# Designing a nanobody against a phage coil-containing protein

The target was a coil-containing protein from unclassified Caudoviricetes: MNTIQSLVSEFQTEHAHQFTPAQRIELLRTMIDKYGYDKVMVATGYKISTLNMVMRDTTVALSDERIRQAVYVFNKLEK

The starting nanobody, numbered sequentially rather than by an antibody scheme, was: EVQLVESGGGLVQAGGSLRLSCVASGITLEGLFLAWYRQPPGNERDWVATIYDDLTFYADSVKGRFTVSRDNAKNTLYLQMNSLEPEDTATYYCWDADNKIWGQGTLVTVSS

Computed backbone of the complex, before any changes:
């Protein structure tokens, strides 16, 4: 069972208080694949153009706060 | 037919308050991903606030000034806007991300 929680668990390190840039991209891509662009837009506040760029490019800078917010929202949705 | 209709916009002086409403018909708002967006003149639509269940999230520019809420009995989404600034001038839209429906918008003009 692949959930957002499983990815978060895999990404934790002994010093990780924030996701790395690469981890934010992987989490965001996973959320887009699972829930669709529209729900991810409202859960993160990112524009559709940013989400499209993330799907094509690994260099997009993403906010840890917005990614964690979306993780929290989608974990509640899965219940 | 599913519709979202915004109202409550108008002209207000800086420092003032407005309450926007978004009345839904043809769908029930409870349990949906709902958001407010705004489009300043000549600009793209910008995310303002989201409500899902009991969770609310806000753009940094409006935190502490705006409050999103939902009245399930009236099937209505609200945006309470306090301490308004000229840069809040925009057409405000409600958005249902589950059904992919925009409202038609209500204009808010904040004068200095």
């Amino acid at each position: 069972m692949n959930t957002i929680q499983s990815l978060v668990s895999e990404f934790q390190t002994e010093h990780a208080h924030q996701f790395t840039p690469a981890q934010r991209i992987e989490l965001l891509r996973t959320m887009i694949d699972k829930y669709g662009y529209d729900k991810v837009m409202v859960a993160t506040g990112y524009k559709i153009s940013t989400l499209n760029m993330v799907m094509r490019d690994t260099t997009v800078a993403l906010s840890d706060e917005r990614i964690r917010q979306a993780v929290y929202v989608f974990n509640k949705l899965e219940k | 037919e599913v519709q979202l209709v915004e109202s409550g916009g108008g002209l207000v002086q800086a420092g003032g308050s407005l309450r926007l409403s978004c009345v839904a018909s043809g769908i029930t708002l409870e349990g949906l991903f709902l958001a407010w967006y705004r489009q300043p003149p000549g600009n793209e639509r910008d995310w303002v606030a989201t409500i899902y269940d009991d969770l609310t999230f806000y753009a940094d520019s409006v935190k502490g000034r705006f409050t999103v809420s939902r009245d399930n009995a009236k099937n209505t989404l609200y945006l309470q806007m306090n301490s308004l600034e000229p840069e809040d001038t925009a057409t405000y839209y409600c958005w249902d991300a589950d059904n992919k429906i925009w409202g038609q918008g209500t204009l808010v003009t904040v004068s200095s």

Every structure and effect on binding described here came from computation rather than experiment.

1. The first design combined L to R at position 55, in CDR2, with A to S at position 97, in CDR3. The leucine had rested on target Y72 and V73, and the alanine on target V42. The predicted effect on binding was strongly unfavorable, and the starting design was kept. No reliable pose emerged, so the contacts could not say which replacement was responsible.

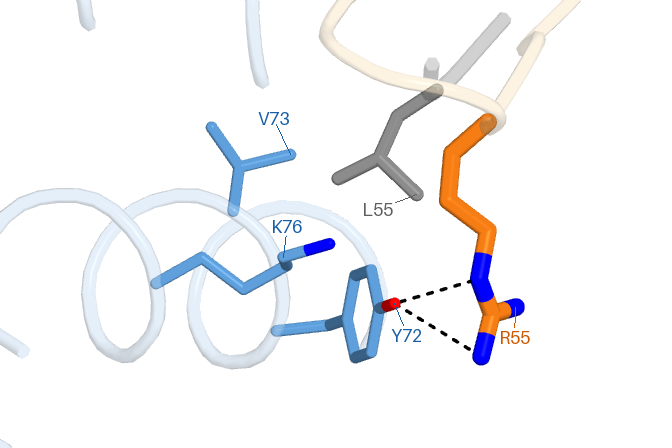
L to R at position 55 beside target Y72, V73 and K76, with the old side chain gray, the new one orange and the target's residues blue. Here and below, any dashes link polar atoms that lie close in one sampled model; the text follows the consensus of the predictions, so the two can differ.

2. Next came A to S at position 97 alone, where the alanine lay against target V42. The modelled complex was tighter, and this became the best design so far. Serine kept the same contact, which left the gain unexplained. The result did implicate the arginine in the previous design, probably because a long, charged side chain suited the nonpolar surface of target Y72 and V73 poorly.

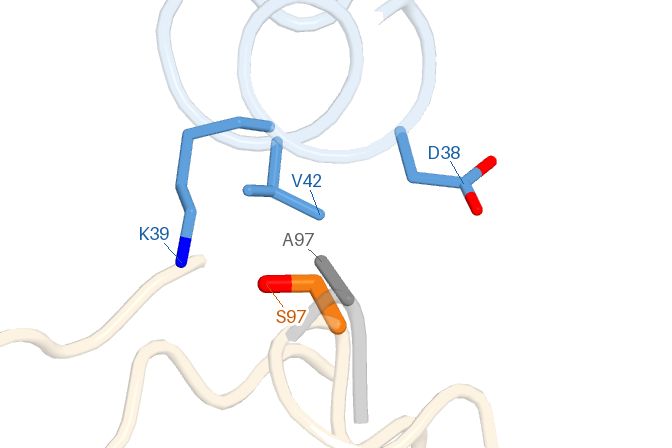
A to S at position 97, with target D38, K39 and V42.

3. This design paired D to Q at position 54, in CDR2, with W to A at position 95, in CDR3. The aspartate had formed a salt bridge with target K76, while the tryptophan only grazed target D38 and V42. With both in place, predicted binding was far weaker, and neither was kept. The binder could not be placed with confidence. The lost charge, the lost bulk or both may have mattered.

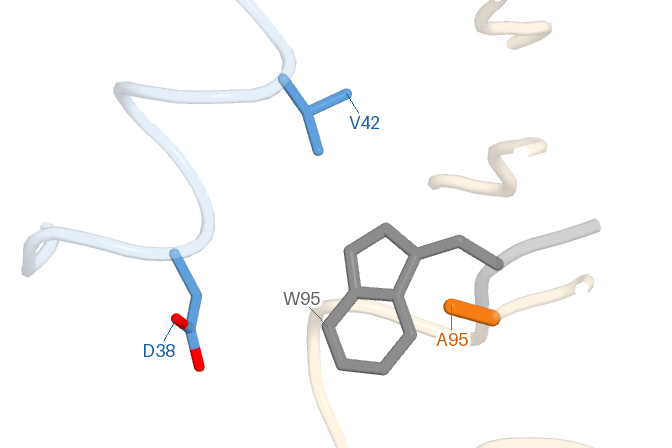
W to A at position 95, with target D38 and V42.

4. The replacements D to E at position 54 and K to R at position 100, in CDR3, changed residues that had formed salt bridges with target K76 and D38, respectively. The pair hurt computed binding and was dropped. Arginine kept the bridge to target D38 and packed against it, but glutamate found no stable partner, and binder Y52 lost contact with target K76. The trouble plausibly lay around that lysine, although neither replacement was tested alone.

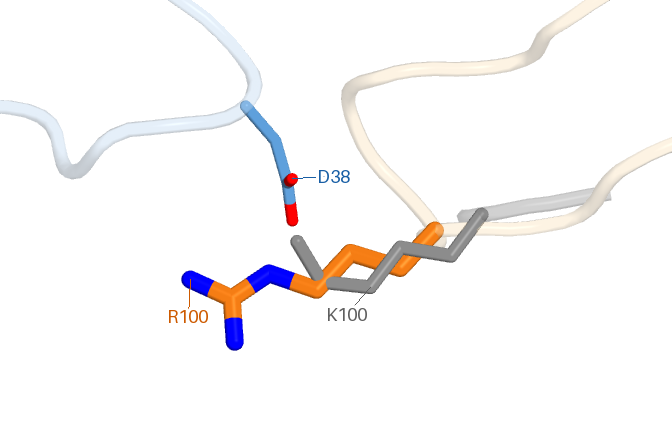
K to R at position 100, with target D38.

5. Within CDR2, D to E at position 53 was combined with F to M at position 57. The aspartate had paired with target K76, and the phenylalanine had covered target Q69, Y72 and V73. The resulting binder was expected to bind less tightly and was set aside. Glutamate preserved the salt bridge, while methionine touched target A43, Q69 and V73 but not Y72. A flexible chain may have covered this helix less well than a flat ring.

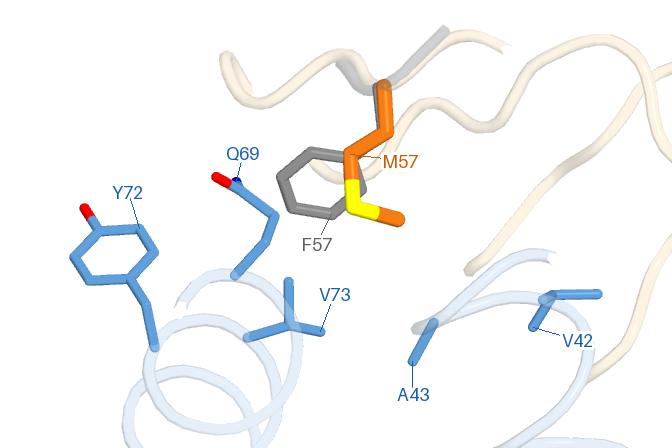
F to M at position 57, with target V42, A43, Q69, Y72 and V73.

6. In CDR1, F to L at position 33 replaced a ring that had touched target K39, V42, V73 and L77. The computed effect was favorable, and L33 joined S97 in the best design so far. Leucine retained target K39, V42 and V73 but gave up L77, and binder Y37 came away from target V42. Lost contacts hardly explained a gain, though the smaller hydrophobic side chain may have fitted more comfortably against the helices.

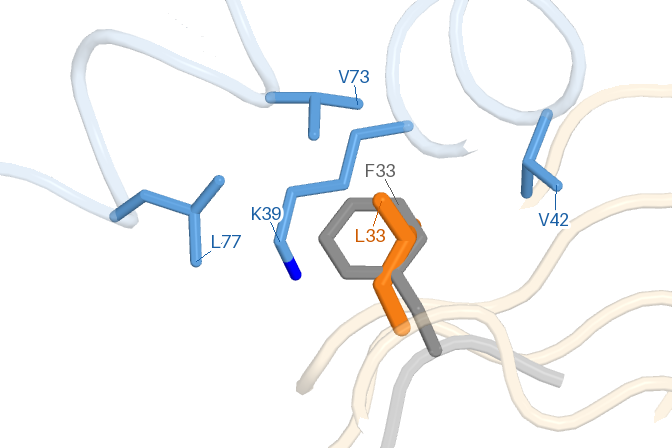
F to L at position 33, with target K39, V42, V73 and L77.

7. The replacement K to L at position 100 changed the lysine that had paired with target D38. When it was introduced, the modelled complex was about as tight as before, and lysine stayed. Leucine lay against target D38 without any charge pairing. The salt bridge therefore seemed dispensable, perhaps because nonpolar contact made up for it.

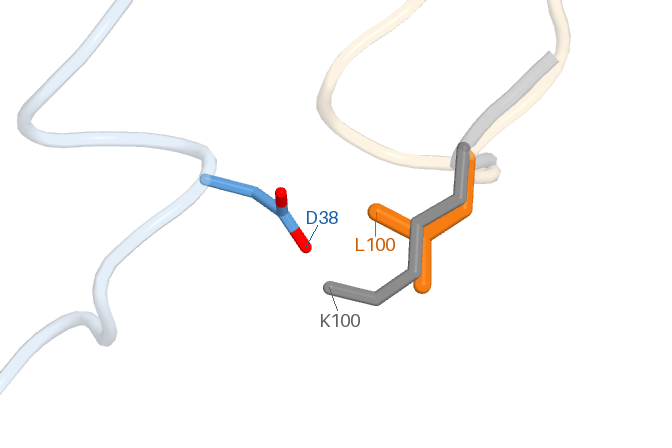
K to L at position 100, with target D38.

8. Here D to E at position 53 was made alone. The aspartate had both leaned on target K76 and formed a salt bridge with it. Predicted binding was about the same as for the best design so far, which remained unchanged. Glutamate lost the packing but held the bridge, suggesting that either acid could serve. This also pointed to methionine as the likelier liability in design 5.

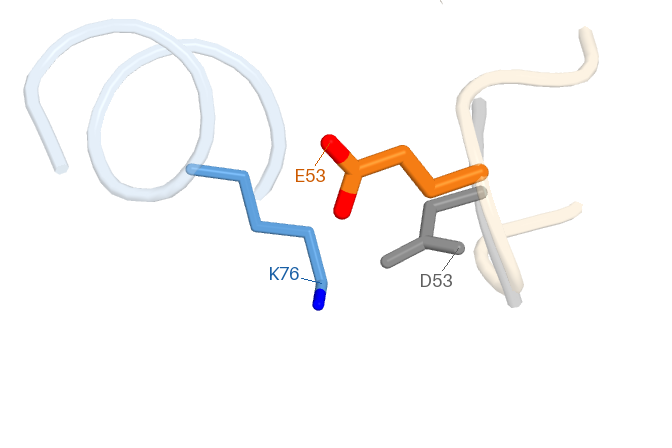
D to E at position 53, with target K76.

9. The next replacement was F to K at position 57, whose ring had sat on target Q69 and V73. It hurt predicted binding badly, and phenylalanine was retained. Lysine touched target R66 and Q69, bringing its positive charge close to that of the arginine, and binder L55 lost its hold on target V73 and K76. Charge repulsion and a disrupted hydrophobic patch probably both contributed.

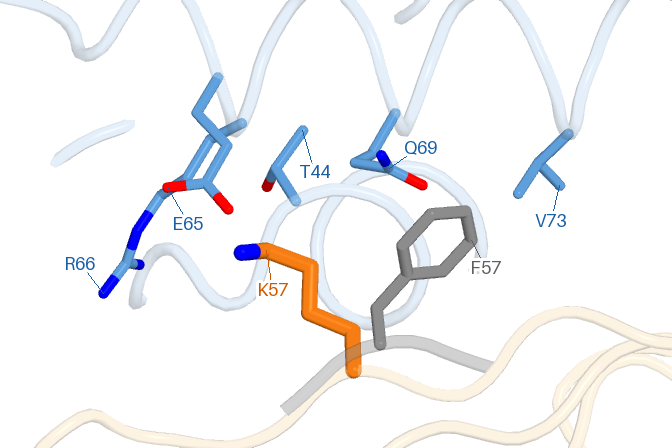
F to K at position 57, with target T44, E65, R66, Q69 and V73.

10. This design combined D to E at position 53 with W to V at position 95. The aspartate had packed and paired with target K76, and the tryptophan had lain against target D38. The binder was now expected to bind more tightly, and both replacements were carried forward. Glutamate kept both interactions with target K76, while valine made no persistent contact. Elsewhere, binder Y37 met target M41, binder R45 made a backbone hydrogen bond to target K47, and binder D98 settled against target K39. Since the glutamate alone had been neutral, valine seemed necessary for the gain, perhaps because removing the bulky ring let neighboring surfaces close together.

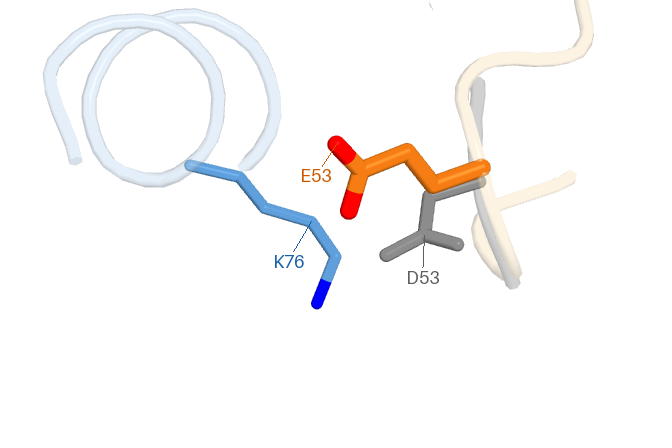
D to E at position 53, beside target K76.

11. Next, E to S at position 30, in CDR1, accompanied S to A at position 97. The glutamate had made no lasting contact with the target, whereas the serine had touched target K39 and V42. The computed effect was essentially nil, and neither was adopted. Binder S30 also stayed clear of the target, and alanine kept the contacts at position 97. Serine's earlier advantage may have depended on its surroundings, or the change at position 30 may have offset its loss.

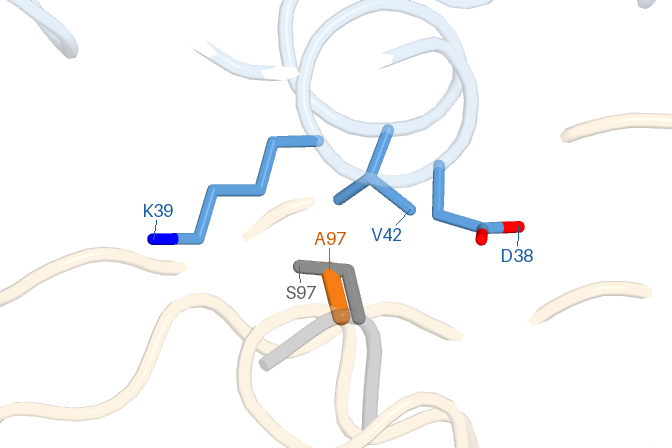
S to A at position 97, with target D38, K39 and V42.

12. The replacement S to Q at position 97 again changed the serine lying against target K39 and V42. Once it was introduced, the predicted complex was far weaker, and serine stayed. There was no trustworthy pose to inspect, but glutamine was probably too long for a site that had accepted alanine and serine.

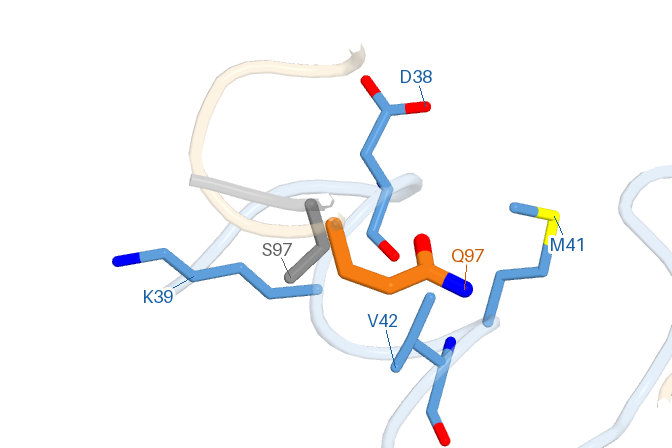
S to Q at position 97, laid onto the earlier design's pose, with target D38, K39, M41 and V42.

13. The same contact with target K39 and V42 was altered by S to V at position 97. With valine in place, computed binding was much weaker than for the best design so far, and it was discarded. Valine touched target D38, K39 and V42, and the interface shifted. Binder Y37 and W47 gained target V42, and binder D60 paired with target R66. However, binder L33 lost target V73, binder W47 lost target R66, and the backbone hydrogen bond to target K47 disappeared. The branched side chain may have wedged the binder into a poorer orientation despite the new contacts.

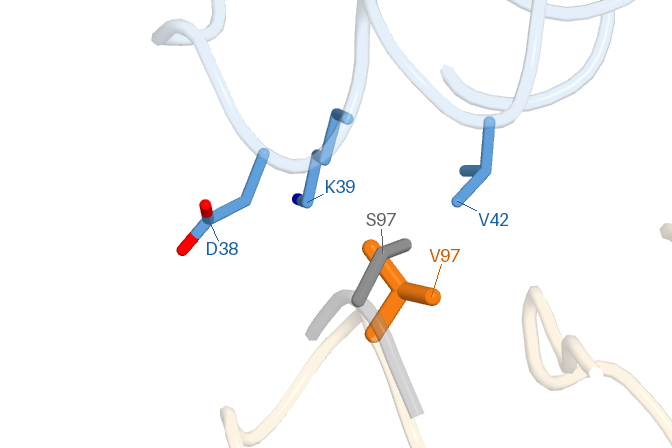
S to V at position 97, with target D38, K39 and V42.

14. In CDR2, T to Y at position 50 was paired with D to S at position 54. The threonine had packed against target V42 and hydrogen-bonded to its backbone, and the aspartate had bridged to target K76. Together they severely hurt predicted binding and were not kept. No dependable binding geometry was found. Tyrosine could have crowded a close contact, and serine could not supply a salt bridge, but their effects could not be separated.

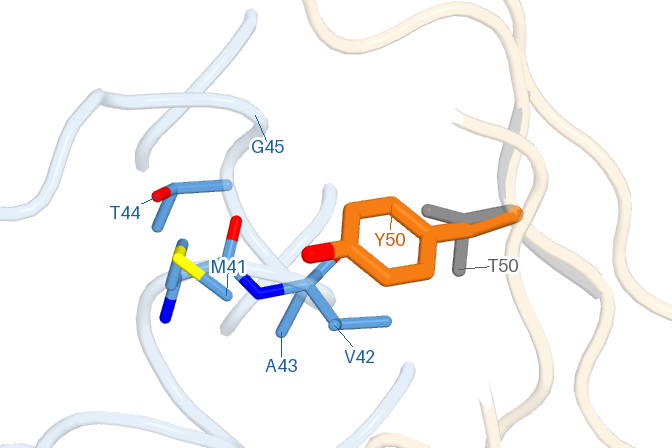
T to Y at position 50, laid onto the earlier design's pose, with target M41, V42, A43, T44 and G45.

15. The replacement L to D at position 33 changed the leucine nestled against target K39, V42 and V73. This binder was expected to bind far less tightly, so leucine remained. Its position on the target was too uncertain to read contacts from. Burying a carboxylate against the valines would likely have cost more than any pairing with the nearby lysine could repay.

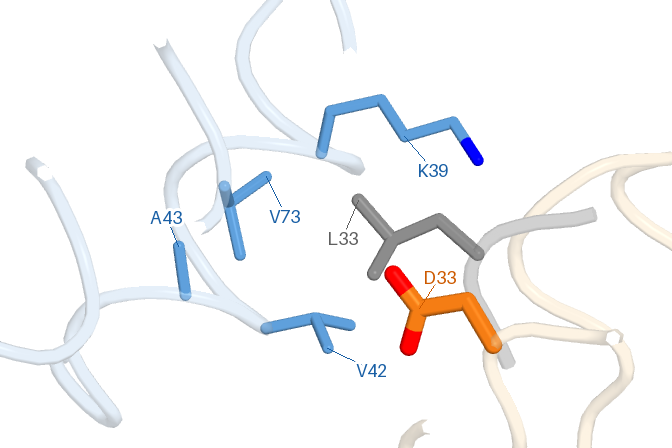
L to D at position 33, with target K39, V42, A43 and V73.

16. The replacement F to Y at position 57 added a hydroxyl to the ring that had covered target Q69, Y72 and V73. The predicted effect was unfavorable, and phenylalanine stayed. Tyrosine hydrogen-bonded to the backbone of target A43 and touched target A43, Q69 and V73, but left Y72. Binder E53 lost its packing and binder D54 its salt bridge with target K76, while binder L55 lost target V73. Accommodating the hydroxyl apparently displaced the rest of CDR2.

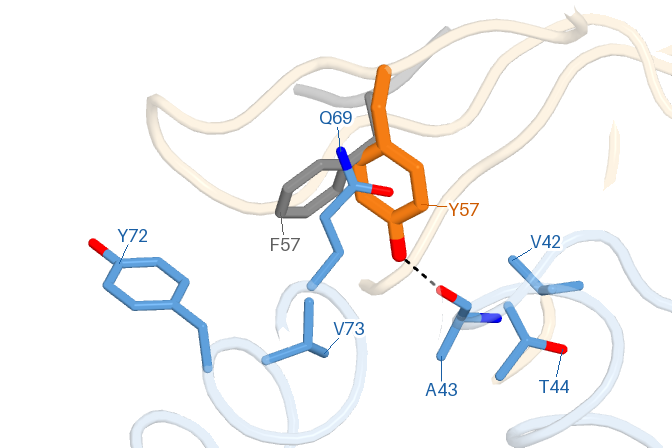
F to Y at position 57, with target V42, A43, T44, Q69, Y72 and V73.

The best design overall was design 10, which had a confidently modelled interface and was predicted to bind far better than the start. It carried F to L at position 33, D to E at position 53, W to V at position 95 and A to S at position 97.

Its sequence was: EVQLVESGGGLVQAGGSLRLSCVASGITLEGLLLAWYRQPPGNERDWVATIYEDLTFYADSVKGRFTVSRDNAKNTLYLQMNSLEPEDTATYYCVDSDNKIWGQGTLVTVSS

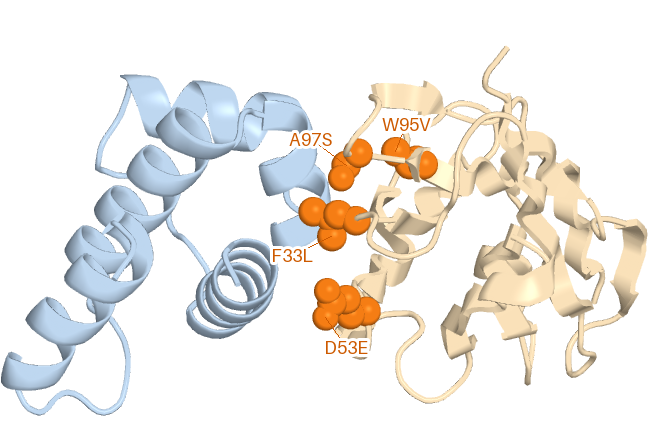
The whole final complex, with the target pale blue, the binder pale orange and the side chains that differ from the start as orange spheres.

Overall, the predictions favored a well-fitted hydrophobic center over target V42, Y72 and V73. On the binder, that meant leucine rather than phenylalanine at position 33, leucine at 55, and phenylalanine rather than methionine or tyrosine at 57. Every design that put a charge at one of these positions fared far worse. Near target D38, K39 and V42, they favored modest size: serine or perhaps alanine at binder position 97, and valine over tryptophan at 95, at least alongside binder E53. Binder T50 supplied a hydrogen bond to the target backbone, though its importance was never isolated.

Around that center, the predictions favored acids facing target K76. Either aspartate or glutamate served at binder position 53, while aspartate was the safest choice at 54, where every replacement came with a second change and lowered predicted binding. The salt bridge from binder K100 appeared optional. The things to avoid were charge on the hydrophobic patch, larger side chains at position 97, and new contacts gained at the expense of neighboring ones.